The target is a GDSL esterase/lipase from Mesangiospermae.

Target sequence: MLLRLYNLDARKIVVSNVGPIGCVPYLREINPSVGANCVSFPNQLAQRFNERLEDLVKELSSNLEGSLFVYANVYPIVLDIVQNYTSYGFEVSDSACCFVSGRFGGLLPCGPTSRVCPDRSKYVFWDPYHPSDAANVTIAKRLYDGGQDDIFPMNVRQLVQA

Starting binder: MSLIEDIAKIFRYADFPSAGGEVDDDDDFVVTPLKTSPKSKSPFFFPPPAIVFDDDGDITAVKFSLDGDDDDADLYLFRRR

Predicted starting complex, target first:
Amino acid sequence: MLLRLYNLDARKIVVSNVGPIGCVPYLREINPSVGANCVSFPNQLAQRFNERLEDLVKELSSNLEGSLFVYANVYPIVLDIVQNYTSYGFEVSDSACCFVSGRFGGLLPCGPTSRVCPDRSKYVFWDPYHPSDAANVTIAKRLYDGGQDDIFPMNVRQLVQA
Amino acid sequence: MSLIEDIAKIFRYADFPSAGGEVDDDDDFVVTPLKTSPKSKSPFFFPPPAIVFDDDGDITAVKFSLDGDDDDADLYLFRRR
């Protein structure tokens, strides 16, 4: 995939890694032994994938002339939002705002007749699998202006001006 | 309108890329799949988006991928309306 973008003359590329998927309401719902905690094994798989992805992005950055490959470290950004959700202005980090069934609203997908929480801007997750729009804005802000721990070697603001 | 808003909307589509170039009525851009994937490999992954910018700083393409192999699955062309 990344070599194909280079071969199509793409020169400014942001590659995002995989978020902490064990934290979505669906996975908490089907793993009742963890209670309201994130499920460790899916997060471990994401971290292993992300290690290989980071190495690949560094290799491509070194070897492909005329391209700027930027690695967006979404995993710890989202994990921070989930763990420290009140500091971001959220009130709920384990349950879906678009609620159909289950302890966390994670058993069934959102549909037209689903029950929607009173204020979606207070929920980290919209449905069993997806961050809310408010959470995605928070992620995007950190990719746009973030430091080296969020996005490397430059953020999006710097990249679009390079 | 803003690049932050565009990026946020791209992440909204990261786990459910729609066949047929899903369009939000509010968006001033269109993402068009290069081809429809027969299915996601797993609902457990947030596929990482790759976001491509041109020399002027405009988004030109988005790729959602579950693997590192070079194929056209989940590649979307980003076009301004």

Every structure and binding effect described here is a computational prediction, not a measurement.

## Candidate 1: position 15

D15→E, in the binder's first helix, was predicted to be harmless but no improvement. The aspartate had rested against target H130. Glutamate, one carbon longer, kept that contact, added a backbone hydrogen bond there, touched P131 and hydrogen-bonded to N136. The extra contacts brought no evident benefit, and the starting design remained the current lead.

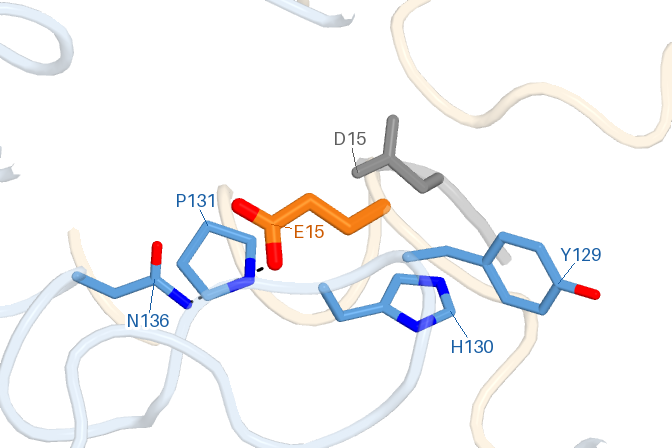
D15→E beside target Y129, H130, P131 and N136, with the old side chain gray, the new one orange and the target's residues blue. In every panel, a dashed line is a polar contact in that particular model; the description keeps to bonds found in a majority of the models.

## Candidate 2: positions 3, 16 and 53

With L3→F, F16→Y and F53→W, the design was expected to be a weaker binder, and it was dropped. It could not be placed reliably on the target, so its contacts were unknown. Previously, binder L3 had lain against target Y144, F16 had grazed D127 and H130, and F53 had sat among K12, V14, V156, L159 and V160. Tryptophan may have overfilled that largely hydrophobic pocket, though all three side chains grew at once.

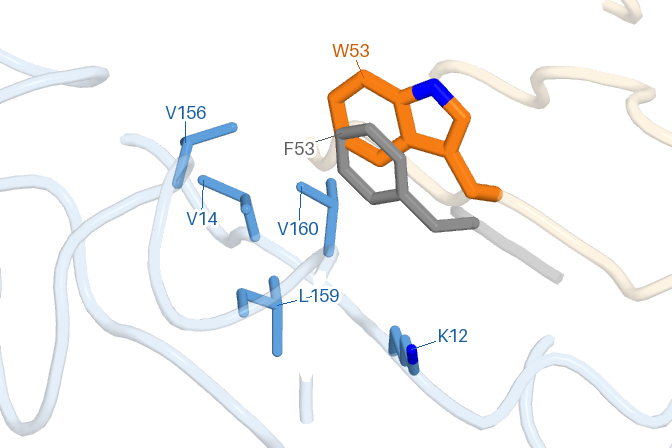
F53→W with target K12, V14, V156, L159 and V160.

## Candidate 3: positions 3, 45 and 71

L3→I, F45→I and D71→N together were predicted to be neutral, leaving the current lead in place. Isoleucine at helix position 3 kept target Y144 and added V160. At loop position 45, it met target I21 as phenylalanine had, suggesting that the ring was dispensable. Residue 71 merely traded a glancing contact with target M1 for one with R4.

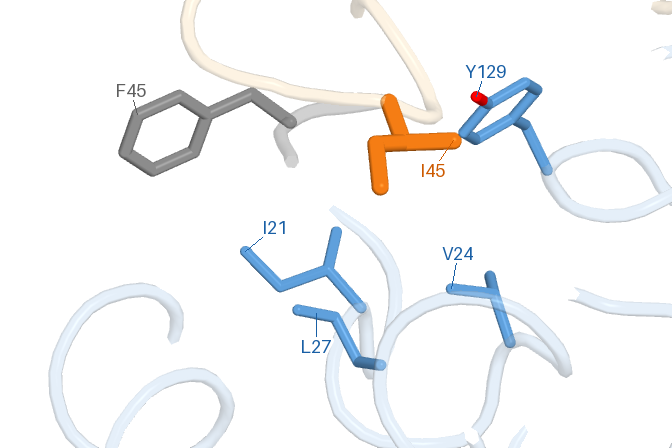
F45→I near target I21, V24, L27 and Y129.

## Candidate 4: position 65

S65→Q made no appreciable difference to predicted binding and was not kept. Serine and glutamine alike only brushed target M1 from this loop, so the longer polar side chain apparently found no partner. Elsewhere, binder L66 gained target M1 while binder F11 lost V74.

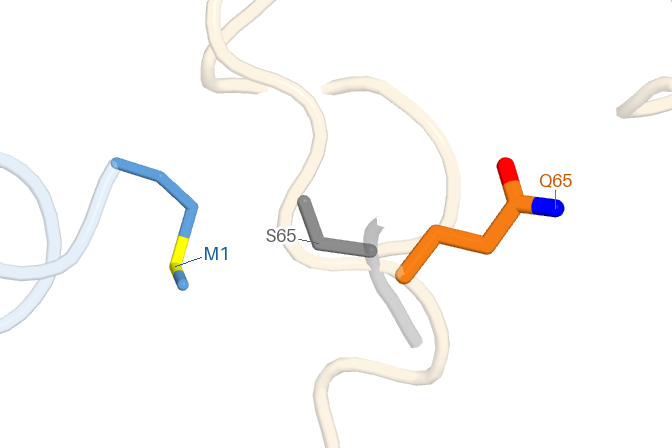
S65→Q next to target M1.

## Candidate 5: positions 23 and 49

The pair V23→I and P49→I was predicted to be helpful, and this candidate became the current lead. Loop residue 23 had no lasting target contact in either form. Residue 49, in the binder's second strand, kept its backbone hydrogen bonding to target S16 but no longer packed against it.

The gains appeared nearby, where binder F46 formed a main-chain hydrogen bond with target G19 and reached V78, although binder F11 lost V74. Removing proline's ring may have let the preceding loop settle differently, but the two mutations were not tested apart.

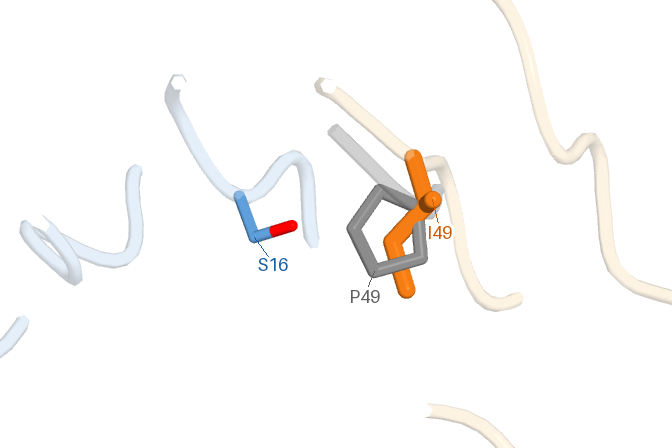
P49→I alongside target S16.

## Candidate 6: positions 47, 55 and 68

Three loop mutations, P47→R, D55→E and G68→V, gave what was expected to be a stronger binder, and all were carried forward. Where D55 had scarcely reached target K12, the longer glutamate made a backbone hydrogen bond with it, placing an acid near a lysine. Arginine 47 only skimmed target S16 and N17, as proline had, and residue 68 stayed clear of the target. Binder D67 also came against target F49. The credit could not be divided among the three.

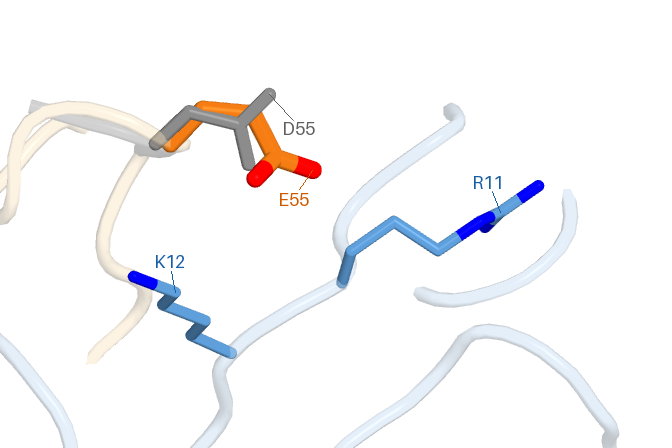
D55→E with target R11 and K12.

## Candidate 7: positions 16, 45 and 68

F16→T, F45→P and V68→L were jointly predicted to be helpful and became part of the current lead. Proline 45 kept the phenylalanine's contacts with target V24 and Y129 and added P131. Its neighbors joined in, binder P43 meeting target Y129 and F44 meeting Y26, so proline may have held this loop in a shape that suited the surface.

Residue 16 made no steady contact before or after, and L68 just grazed target M1. Binder D15 gained a backbone hydrogen bond to target H130, while binder R12 lost its salt bridge to target D133 and binder D67 left F49.

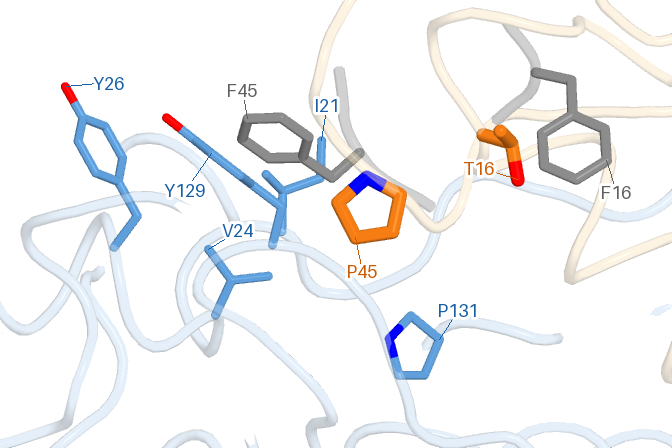
F45→P and F16→T, shown with target I21, V24, Y26, Y129 and P131.

## Candidate 8: positions 53 and 68

Combining F53→Y with L68→A was predicted to be very harmful, and both were discarded. No dependable complex emerged. Binder L68 had hardly touched target M1, whereas F53 had paired its backbone with target K12 and buried its ring against V14, V156, L159 and V160. That made tyrosine the likelier culprit, since a hydroxyl is costly to bury without a partner. Like the tryptophan result, this suggested a pocket intolerant of added bulk or polarity, though neither mutation was tried alone.

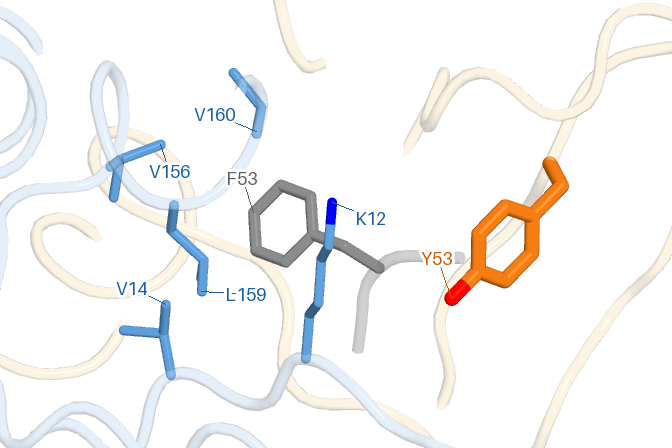
F53→Y laid onto the earlier design's pose, among target K12, V14, V156, L159 and V160.

## Candidate 9: positions 12, 15 and 66

A design carrying R12→S, D15→N and L66→A was expected to be a weaker binder than the current lead and was set aside. In the first helix, serine 12 only brushed target D133 and N136, as arginine had. Asparagine 15 preserved the interactions with target H130 and added P131.

The clearest loss was at loop position 66, where leucine had packed against target M1 and L53 and alanine barely reached V15 and L53. Binder P43 and F44 also let go of target Y129. Reduced hydrophobic contact was a plausible cause, but the two lost charges could also have mattered.

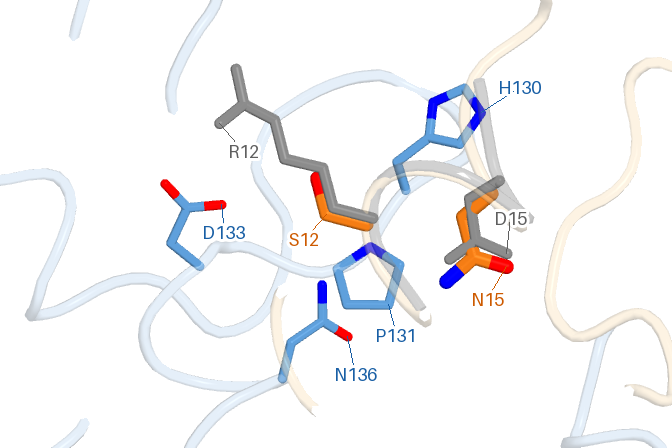
D15→N and R12→S near target H130, P131, D133 and N136.

## Candidate 10: positions 45, 49 and 65

P45→L, I49→V and S65→Y were predicted to be harmful as a set, so the current lead stood. Leucine 45 kept target V24 and Y129 but exchanged P131 for H130, and binder P43 slipped off Y129. Valine 49 maintained the backbone bonds to target S16, and residue 65 had no steady contact either way. The changes centered on the loop, consistent with proline helping to shape it.

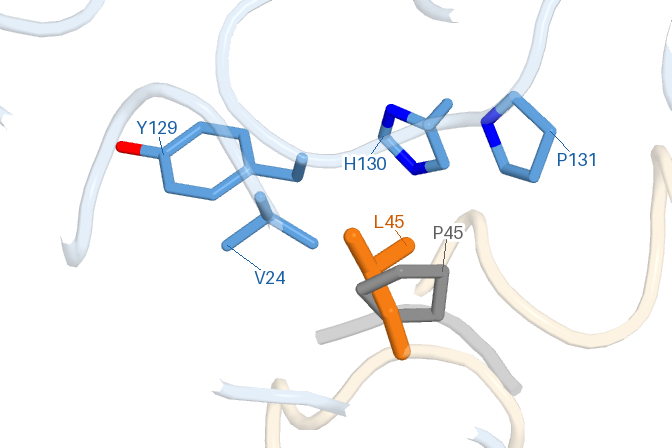
P45→L against target V24, Y129, H130 and P131.

## Candidate 11: positions 15 and 49

D15→S with I49→L yielded a design expected to be a weaker binder, and neither was retained. Serine 15 still touched target H130 but lost the backbone hydrogen bond to it. Leucine 49 kept the bonding to target S16 and added packing there. Farther off, binder E55 lost its bond to target K12, and target I21 passed from binder F44 to F46. The missing hydrogen bonds may have contributed, as may leucine's lower preference for strands.

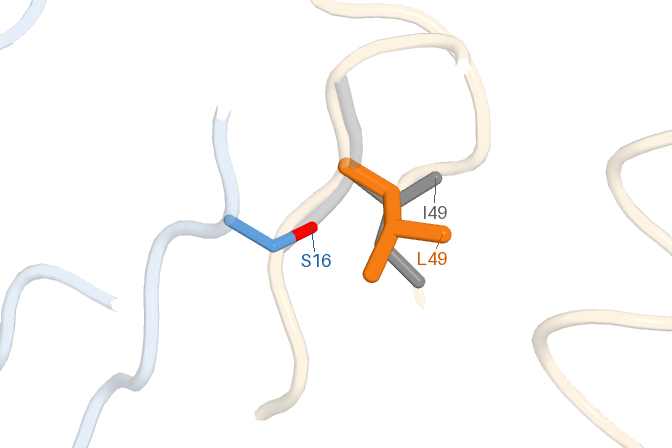
I49→L beside target S16.

## Candidate 12: positions 49 and 52

The second-strand mutations I49→A and V52→M were predicted to be harmful and went no further. Alanine kept the backbone bonds to target S16, and methionine added target I13 to valine's contacts with L5 and A10. Binder F53 gained a main-chain bond to target R11 but lost V156, and binder P48 left N17. The contacts gave no clear explanation. Both mutations removed β-branched side chains, which favor extended backbones, so the strand itself may have suffered.

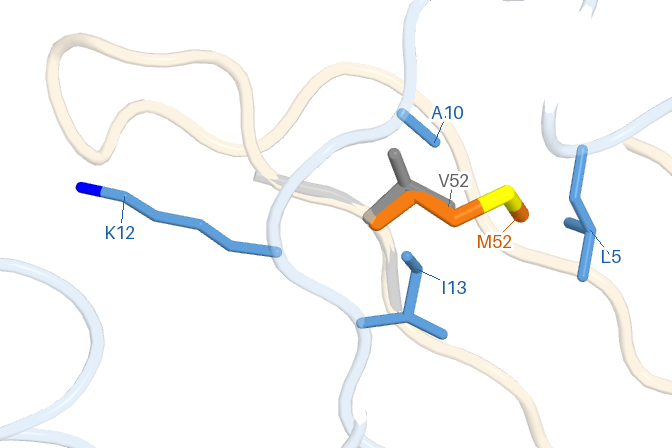
V52→M with target L5, A10, K12 and I13.

## Candidate 13: positions 63 and 75

With K63→F in the third strand and L75→I in the fourth, the design was expected to be a stronger binder and took over as the current lead. Lysine 63 had barely met target M1, but phenylalanine packed against L5. Residue 75 shifted from target L5 to R4. An aromatic ring plausibly suited this helix, which offers leucines and a positive arginine, better than a lysine did.

Binder L68 also settled against target F49 and R52, and binder R12 regained its salt bridge to target D133. These gains apparently outweighed small losses at target K12, S16 and N17.

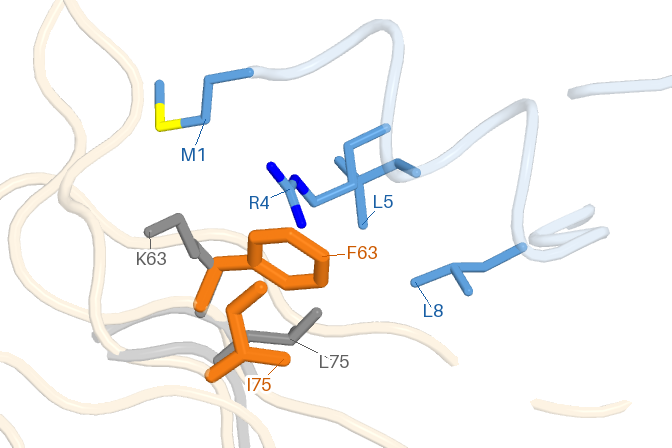
K63→F and L75→I facing target M1, R4, L5 and L8.

## Candidate 14: position 3

On its own, L3→R was predicted to be harmless, with no gain to warrant keeping it. Leucine had contacted target Y144, V156 and V160. Arginine retained Y144 and V160, while binder F53 lost target L159. Near the start of the helix, arginine's aliphatic stem could probably stand in for leucine while its charge stayed in solvent.

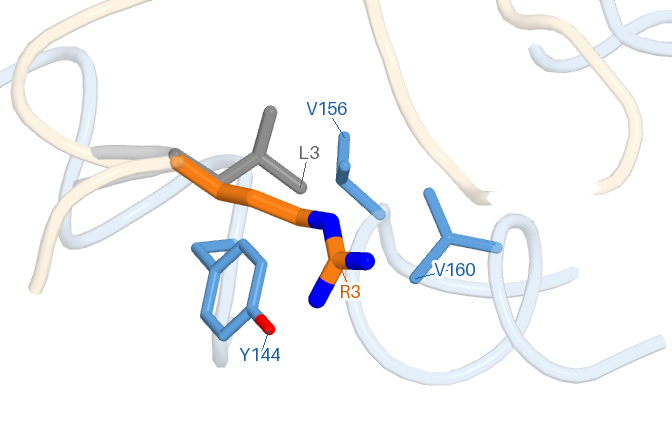
L3→R by target Y144, V156 and V160.

## Candidate 15: position 66

The single mutation L66→W was predicted to be harmful and was rejected. Leucine had packed on target M1, whereas tryptophan lay against V18 and I21. Binder F44 lost target V24, F46 lost F125 and L68 lost R52, which a new salt bridge from binder D70 to target R4 evidently did not offset. The bulky indole seemed to unsettle the neighboring contacts. Together with the earlier alanine, it pointed to a preference for a medium-sized side chain.

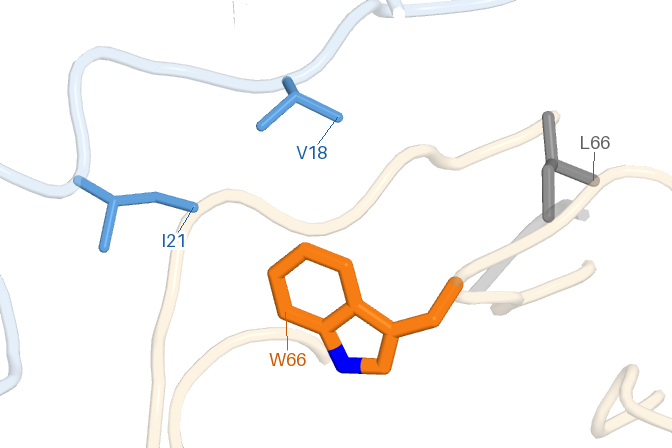
L66→W with target V18 and I21, the old binder laid onto the new pose.

## Candidate 16: positions 49, 55 and 63

Predicted binding was essentially unchanged by I49→V, E55→P and F63→W, and the current lead was kept. Valine 49 preserved the main-chain bond to target S16, and proline 55 gave up only faint contacts with target K12 and V160. Tryptophan 63 lost phenylalanine's hold on target L5, but binder V62 moved onto M1 and L5, perhaps compensating. The tolerance of valine here hinted that it had not been the main problem in candidate 10.

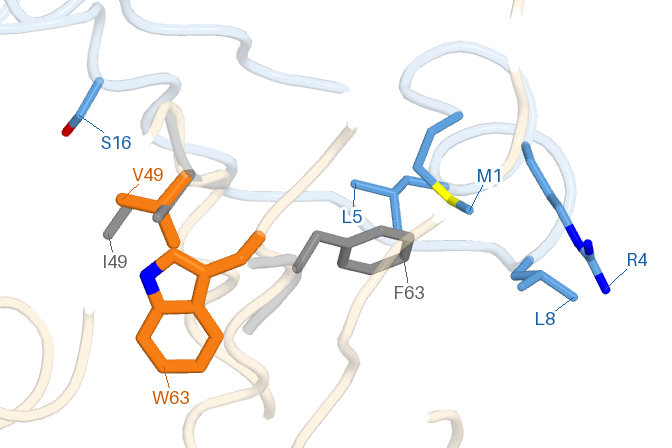
I49→V and F63→W, with target M1, R4, L5, L8 and S16.

## Candidate 17: position 35

K35→H, in the binder's first strand, was predicted to be helpful and was adopted. Lysine had only grazed target R4, like charge against like. Histidine packed against that arginine and hydrogen-bonded to it, although binder D71 lost its own salt bridge to R4. As the sole mutation, it could take the credit, probably because a mostly neutral ring that accepts hydrogen bonds removed repulsion and added contact.

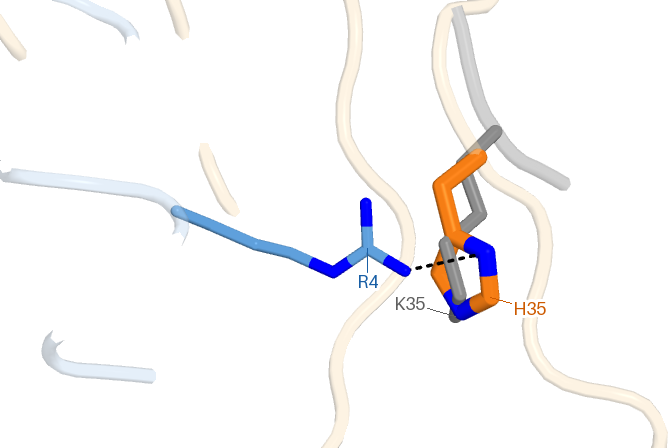
K35→H against target R4.

## The final design

Candidate 17 was the best overall and was expected to be a much stronger binder than the starting design. It carried F16→T, V23→I, K35→H, F45→P, P47→R, P49→I, K63→F, D55→E, G68→L and L75→I.

Final sequence: MSLIEDIAKIFRYADTPSAGGEIDDDDDFVVTPLHTSPKSKSPFPFRPIAIVFDEDGDITAVFFSLDLDDDDADIYLFRRR

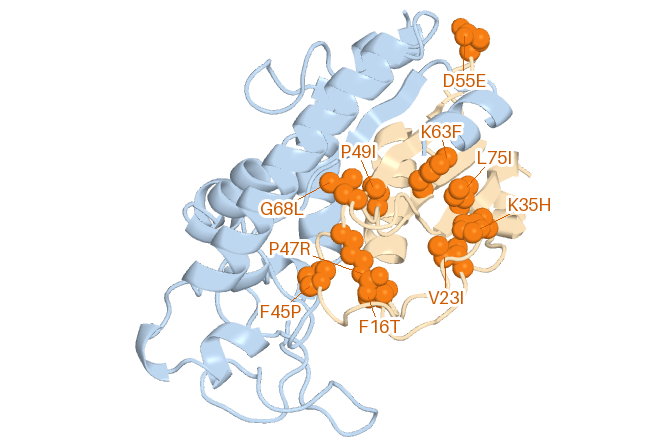
The final complex, with the target pale blue, the binder pale orange and side chains that differ from the start as orange spheres.

## What the target wanted

The predictions favored a strand that paired with the target's own, binder I49, I51 and F53 bonding through their backbones to target S16, V14 and K12. They favored β-branched residues at 49 and 52, and phenylalanine at 53 for the pocket around target V14, V156, L159 and V160.

In the first helix, hydrophobic I4, I7, A8 and F11 covered the target helix spanning N136 to Y144, though they were never varied. Position 3 tolerated arginine, and position 15 did best with an acid near target H130. The binder loop of F44, P45 and F46 spread over target G19 to L27, Y129 and P131, with proline preferred at 45.

Around the target's first helix, the predictions favored uncharged rings over lysine: histidine at binder 35 for target R4, and phenylalanine at 63 for M1, L5 and L8. Leucines at binder 66 and 68 covered target M1 and the helix from F49 to L56, respectively.

They disfavored tryptophan at 66 and, less certainly because other mutations came along, tyrosine or tryptophan at 53, alanine at 66, and loss of the acid at 15 or the proline at 45.